Reading mutations in a minibinder against a bacterial DUF4123 domain-containing protein

The target is a DUF4123 domain-containing protein from bacteria: MRQATEEAPTSALYAILDGARAPNIHRLVLTCGLTQSCLYAGKLPPELVEVAPYLVQLRPGAPATEQLLAAGWGKSWGIFVQSPAHPDALRRHLRRFLKVKDANGKPLVFRYYDPRVLRVYLPTCTDDELDFLFGPIEQFFAESEDGGSMLAYARRPEEAPLDAPPLTVLPTPLM

The starting design is a 73-residue minibinder: PMSKEEFAEKFYEIRMKPLDYGLNDEDDDEERLEVLESLEELKKMGITIFETISLKADFEFNEVYEKYLKSQQ

Co-folded model of the target and the binder:
Amino acid sequence: MRQATEEAPTSALYAILDGARAPNIHRLVLTCGLTQSCLYAGKLPPELVEVAPYLVQLRPGAPATEQLLAAGWGKSWGIFVQSPAHPDALRRHLRRFLKVKDANGKPLVFRYYDPRVLRVYLPTCTDDELDFLFGPIEQFFAESEDGGSMLAYARRPEEAPLDAPPLTVLPTPLM
Amino acid sequence: PMSKEEFAEKFYEIRMKPLDYGLNDEDDDEERLEVLESLEELKKMGITIFETISLKADFEFNEVYEKYLKSQQ
């Protein structure tokens, strides 16, 4: 008898797609058939709906997932995250960082879901900042600057030496 | 045309209003209309909302300002 734990993975893959990156992203999110939600709430004007960030739960190997990846690959449409959290809890976490404050306390838009922002920001984070950003997230993924690979970002393993870098960055295929 | 500093402040306001509205739980028709007006102001500056939203990466701000200047010629 095989154990059910081998057949019941607890972690899922999500895309956070930036509707502002291209005019067709919002339509693709709405029509692809994958579970999705807007990171903004309320009765949005149509123009804002079109440019909002969307959380999309991917199904590896499904035609919808492959079509989204093929359409956006290398175009900075967004980032990916892997998390075992319930989608509602993940959405709540992701919303916490859309608005941050600078050193003078002035509110800023934080576009962490833009791979050009994420690639610059994550390597500069302290342990405490990484703990806040990762929360229930096991890995962030962003396409490389030249679009030729996908970079996986994870916390250092628990058993790593204390002086090891707090963030692991590895090229990885995303099927 | 606005100076770079004046444009930066206006651009900040235009970026923050949609975010603040989207993070609120309650519908506010007056605030929603203010967002719509900000989008119309953006259009008059020759900048699309798509160009506005993607600018956390800093050097795109300079490209957007140059596009604004060209639109005012």

All structures and outcomes here are computed predictions, and none comes from an experiment.

1. Does L19A/R32Q/I53W bind better or worse than the starting design? Worse, by prediction, and the variant cannot be placed reliably. In the starting binder, Leu19 in helix 1 nestles against the target's Tyr40, Leu98, Lys99 and Val109, Arg32 hydrogen-bonds to the backbone of target Lys43, and Ile53 rests on target Ala20 and Val51. Alanine may leave a hollow and tryptophan may crowd its site, but the effects cannot be separated. The starting design remains the current lead.

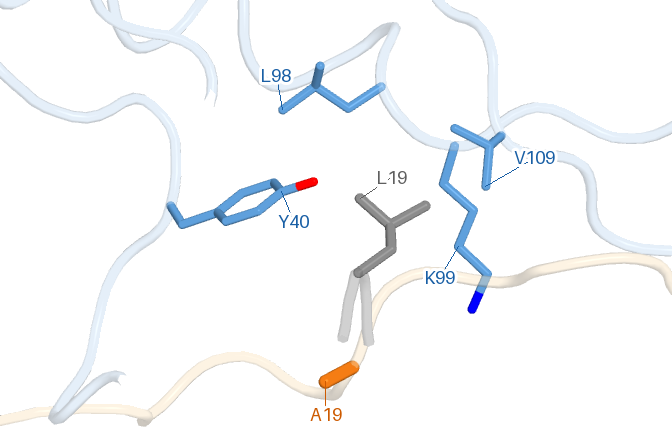
L19A, overlaid on the earlier pose, with the old side chain gray, the new one orange, and target Tyr40, Leu98, Lys99 and Val109 blue. These views use one predicted model apiece and draw its polar contacts as dashes; only those that persist from model to model count as bonds in the text.

2. Is P18L going to bind worse? No, it is predicted to bind far better, and it becomes the current lead. The binder's Pro18 lies against target Leu48, which the leucine only grazes, so direct contact does not explain the gain. Proline lacks the backbone hydrogen-bond donor a helix normally uses, and replacing it probably steadies helix 1.

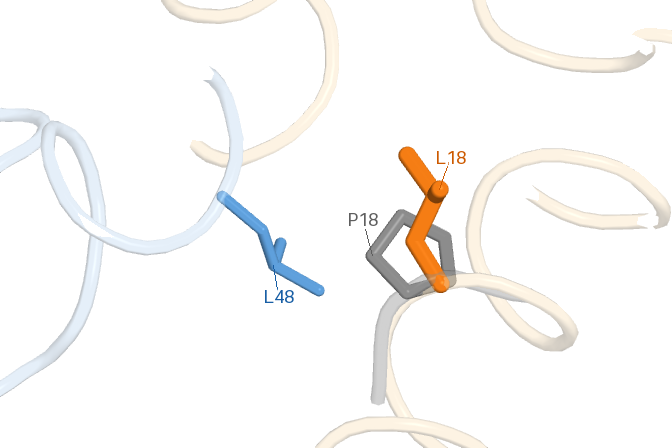
P18L beside target Leu48.

3. Does L39P strengthen binding? No, predicted binding gets far weaker. The binder's Leu39 covers target Pro45 and Glu47, whereas the variant has no dependable bound position. Proline likely both removes that cover and distorts helix 2.

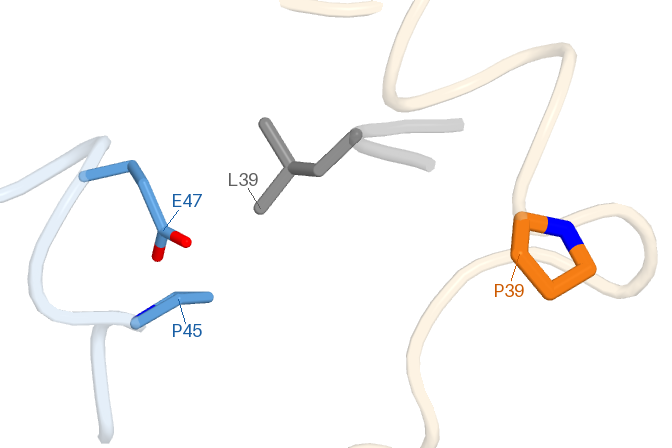
L39P, overlaid on the earlier pose, with target Pro45 and Glu47.

4. Does Y21L/D27W/L55Q leave binding unchanged? No, computed binding falls steeply, and the docking becomes uncertain. In the current lead, Tyr21 hydrogen-bonds to the backbone of target Lys43 and lies along target Leu44 and Pro45. Binder Asp27 also touches that lysine, while binder Leu55 meets target Arg111, Asp114 and Val117. Losing the tyrosine's ring and hydroxyl is one plausible cause among several.

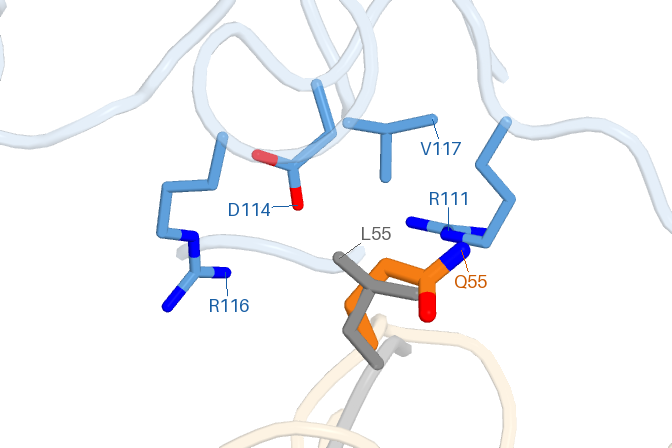
L55Q with target Arg111, Asp114, Arg116 and Val117.

5. True or false: I49L and the current lead bind about equally? False; the variant is predicted to bind worse. Both side chains reach from helix 3 to target Glu47 and Val51. Elsewhere, binder Leu18 gains target Leu48, while binder Leu39 and Leu55 lose target Pro45 and Asp114, respectively. The different branching may subtly change how the helices sit.

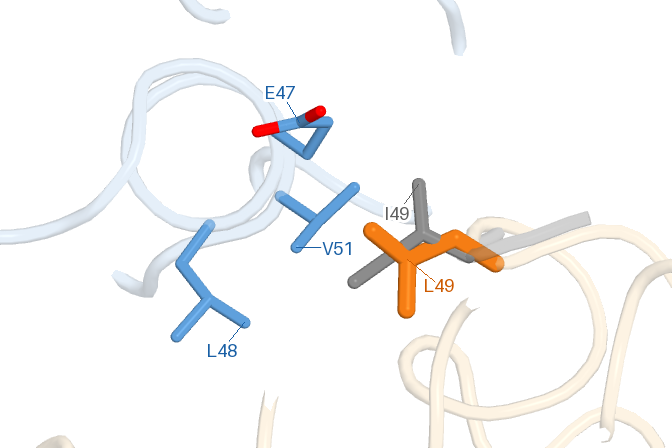
I49L with target Glu47, Leu48 and Val51.

6. If you order L23F/D27S/I53T, should you expect better or worse binding? Far worse, with no trustworthy arrangement predicted for the complex. The binder's Leu23 had leaned on target Leu98 and Lys99, its Asp27 on target Lys43, and its Ile53 on target Ala20 and Val51. Phenylalanine may be too bulky, or threonine too small and polar, though neither is tested alone.

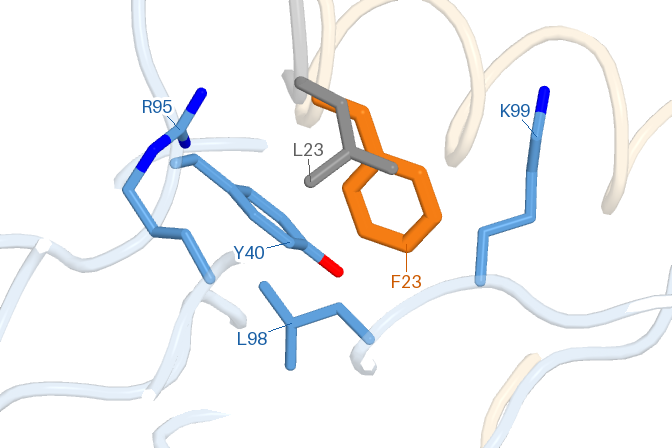
L23F with target Tyr40, Arg95, Leu98 and Lys99.

7. Will G22I/N24G/R32D bind worse? Yes, the prediction is worse. Binder Ile22 keeps glycine's backbone hydrogen bonds and adds contact with target Tyr40 and Leu48, and the backbone of binder Gly24 bonds to target Arg95. However, binder Asp32 gives up arginine's bond to target Lys43, the pose shifts, and binder Tyr12 loses its bond to target Pro107. The new contacts apparently fail to repay these losses.

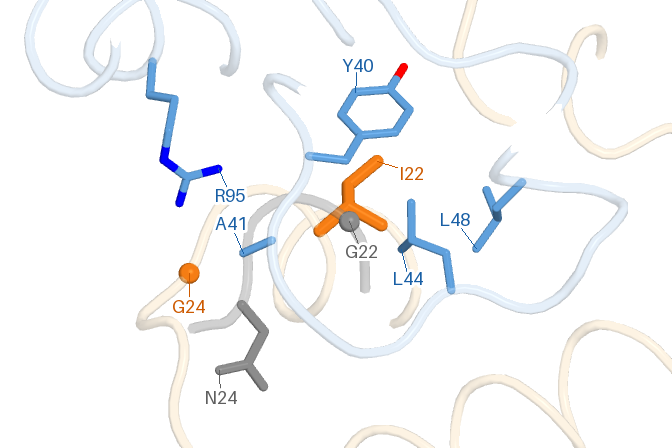
G22I/N24G with target Tyr40, Ala41, Leu44, Leu48 and Arg95.

8. Does R15W/I49R/F50S strengthen binding? No, modelled binding weakens. Binder Trp15 gains target Leu48 and Val109, and binder Arg49 bonds to the target backbone at Gly19, Ala22 and Glu50. But binder Phe50 had spread across target Ala20, Ala22, Pro23, Glu50 and Val51, of which serine keeps only Val51. Losing that broad cover may outweigh the additions.

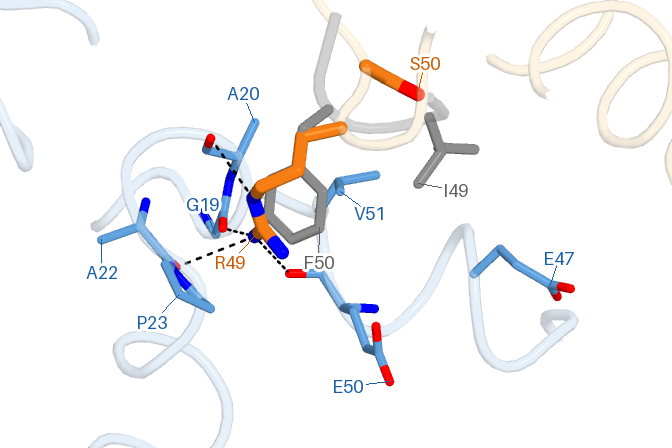
I49R/F50S with target Gly19, Ala20, Ala22, Pro23, Glu50 and Val51.

9. Does R32D alone leave binding unchanged? No, predicted binding drops sharply. The binder's Arg32 reaches from helix 2 to the backbone of target Lys43. Aspartate is shorter, cannot donate that hydrogen bond, and makes no lasting contact. Binder Leu36 and Leu39 also come away from target Pro45, suggesting that the arginine helps hold this helix in place.

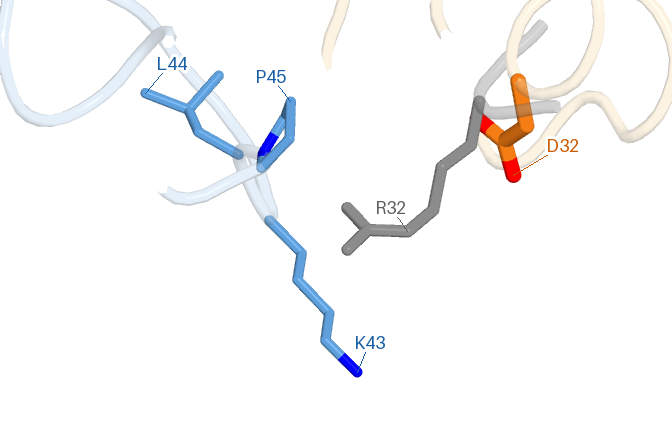
R32D with target Lys43, Leu44 and Pro45.

10. Is it true that I49T/S54G/K56R and the current lead bind about equally? No, the variant is predicted to bind far better, and all three mutations carry forward. Binder Thr49 stays against target Glu47 and Val51 and adds a hydrogen bond to the Glu47 backbone. Binder Gly54 only brushes target Ala20, where serine had rested. Binder Arg56 meets target Arg116 and Val117, which lysine did not, despite the like charge nearby. The new bond or a more pliant loop could contribute, but the credit belongs to the set.

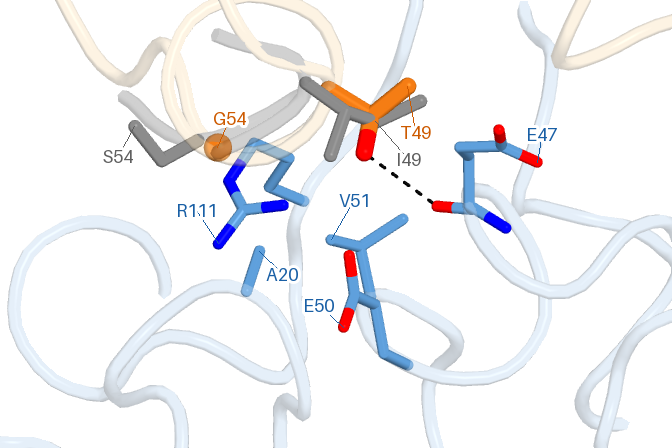
I49T/S54G with target Ala20, Glu47, Glu50, Val51 and Arg111.

11. Would N24V/L36I/L55D bind better or worse than the current lead? Worse, in the prediction. Binder Val24 remains marginal to the interface, and binder Ile36 loses leucine's faint touch on target Pro45. Binder Asp55 forms salt bridges with target Arg21 and Arg116, where leucine had only skimmed target Arg111. The contacts look favorable and do not explain the drop.

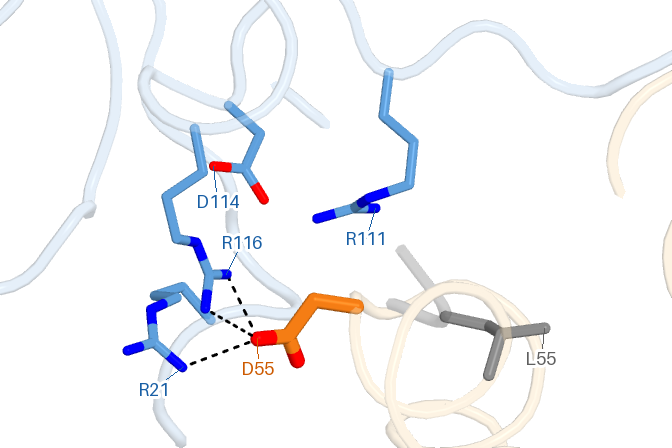
L55D with target Arg21, Arg111, Asp114 and Arg116.

12. Is L19V/G22F/R56E going to bind worse? Yes, far worse by computation, with no convincing placement. Valine shortens binder Leu19, which had spanned the target patch around Tyr40 and Val109. Phenylalanine adds bulk where binder Gly22 bonds backbone to backbone with target Ala41, and glutamate replaces the arginine lying against target Arg116 and Val117. A poor fit along helix 1 is a reasonable guess.

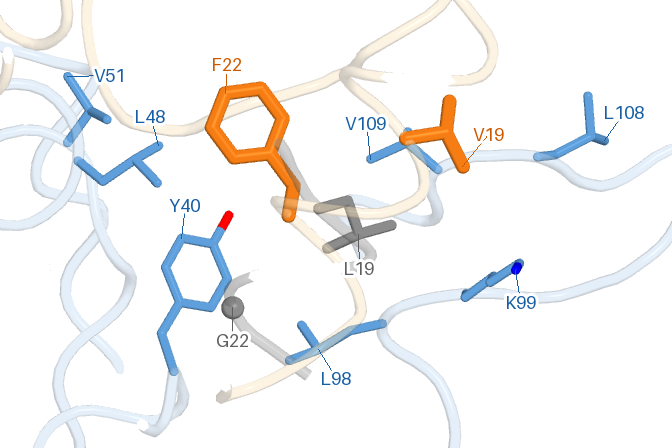
L19V/G22F, overlaid on the earlier pose, with target Tyr40, Leu48, Leu98, Lys99 and Val109.

13. Does F50R/I53M/L55P strengthen binding? Yes, predicted binding improves, making this the current lead. Binder Arg50 keeps phenylalanine's contact with target Ala20, Pro23 and Val51 while adding hydrogen bonds to the target backbone at Gly19 and Ala20. Binder Met53 preserves contact with target Val51 and a backbone bond to target Arg111. Binder Pro55 settles against target Arg21 and Arg111, and it sits at the start of helix 4, where proline is usually tolerated. Farther along, binder Asp58 gains a salt bridge to target Arg111. Any of these changes may contribute.

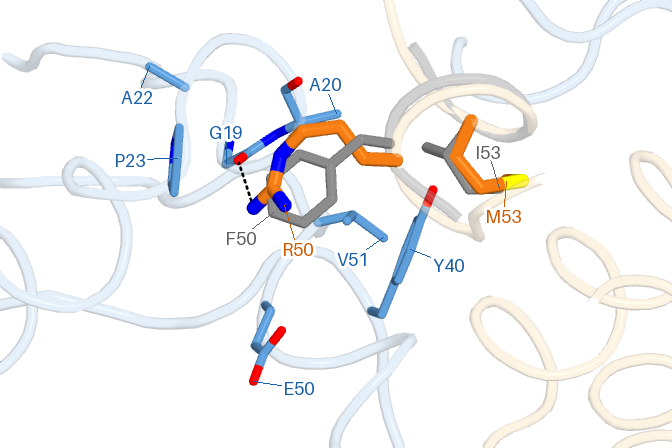
F50R/I53M with target Gly19, Ala20, Pro23 and Val51.

14. Does Y12L leave binding unchanged? Yes, it is predicted to be about the same, and the current lead keeps Tyr12. Leucine still touches target Lys106 but gives up tyrosine's packing and hydrogen bond with target Pro107. Those contacts may be dispensable, or a new salt bridge between binder Asp27 and target Lys43 may compensate.

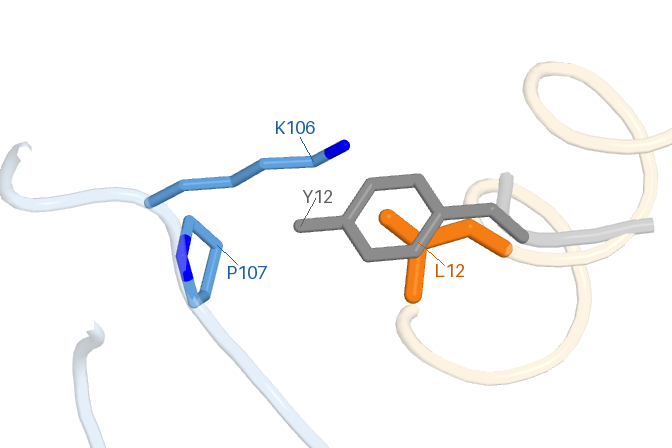
Y12L with target Lys106 and Pro107.

15. True or false: G54E binds about as well as the current lead? False; its modelled binding is worse. Where the loop glycine made little contact, glutamate meets target Ala20, pairs with target Arg21, and bonds through its backbone to target Arg111. Meanwhile binder Pro55 loses both arginines, and binder Asp58 loses its salt bridge. The glutamate seems to displace more useful interactions.

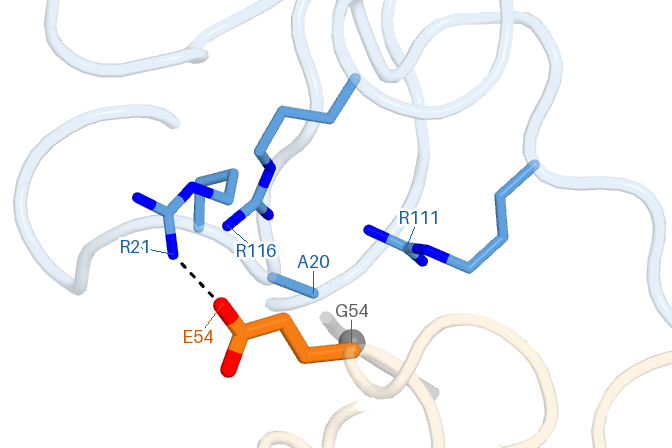
G54E with target Ala20, Arg21, Arg111 and Arg116.

16. Should you expect R15D/L19A/F59Y to bind better or worse? Worse; predicted binding drops. Binder Asp15 turns a like-charge encounter with target Arg111 into a salt bridge. However, binder Ala19 retains only target Val109 from leucine's patch, and binder Tyr59 loses phenylalanine's hold on target Arg116 and Val117. The lost packing probably outweighs the better charge match.

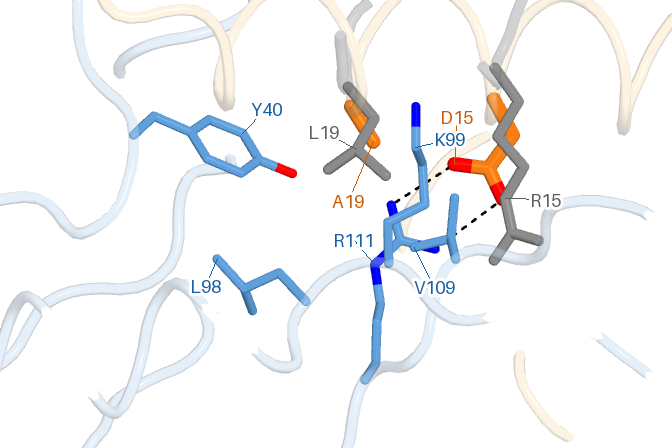
R15D/L19A with target Tyr40, Leu98, Lys99, Val109 and Arg111.

The best overall is design 13, which carries P18L/I49T/F50R/I53M/S54G/L55P/K56R and is predicted to bind far better than the start, with a confidently modelled interface.

Its sequence is: PMSKEEFAEKFYEIRMKLLDYGLNDEDDDEERLEVLESLEELKKMGITTRETMGPRADFEFNEVYEKYLKSQQ

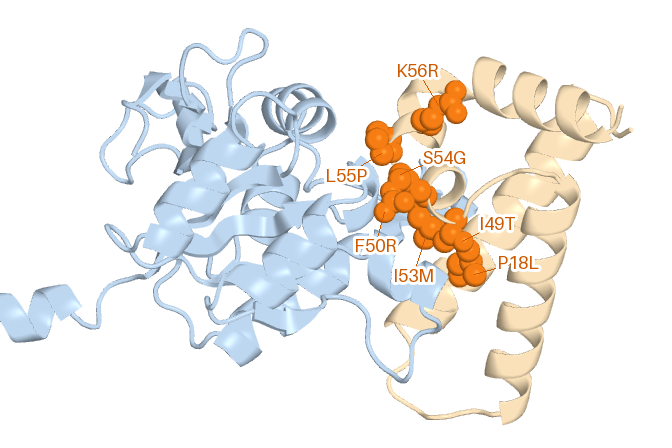
The final complex, with the target pale blue, the binder pale orange, and side chains that differ from the start as orange spheres.

What does this target want from a binder? In helix 1, the predictions favor leucine over proline at position 18. They also favor Leu19 and Leu23 against the target patch around Leu98, with Tyr21 and Gly22 bonding to the target backbone, although these four are only changed in combinations. In helix 2, single mutations support Arg32 reaching the backbone of target Lys43 and Leu39 covering target Pro45 and Glu47.

Around target Val51, the favored binder combination is a small polar Thr49, a long hydrogen-bonding Arg50 and a nonpolar Met53. The binder's Gly54, Pro55, Asp58 and Phe59 then suit the surface formed by target Arg21, Arg111 and Arg116. Binder position 12 accepts either tyrosine or leucine.

The predictions disfavor proline within the first two helices, aspartate at binder position 32, leucine at 49, glutamate at 54 and, less certainly, smaller side chains at 19. They also caution against adding a salt bridge at the expense of existing packing.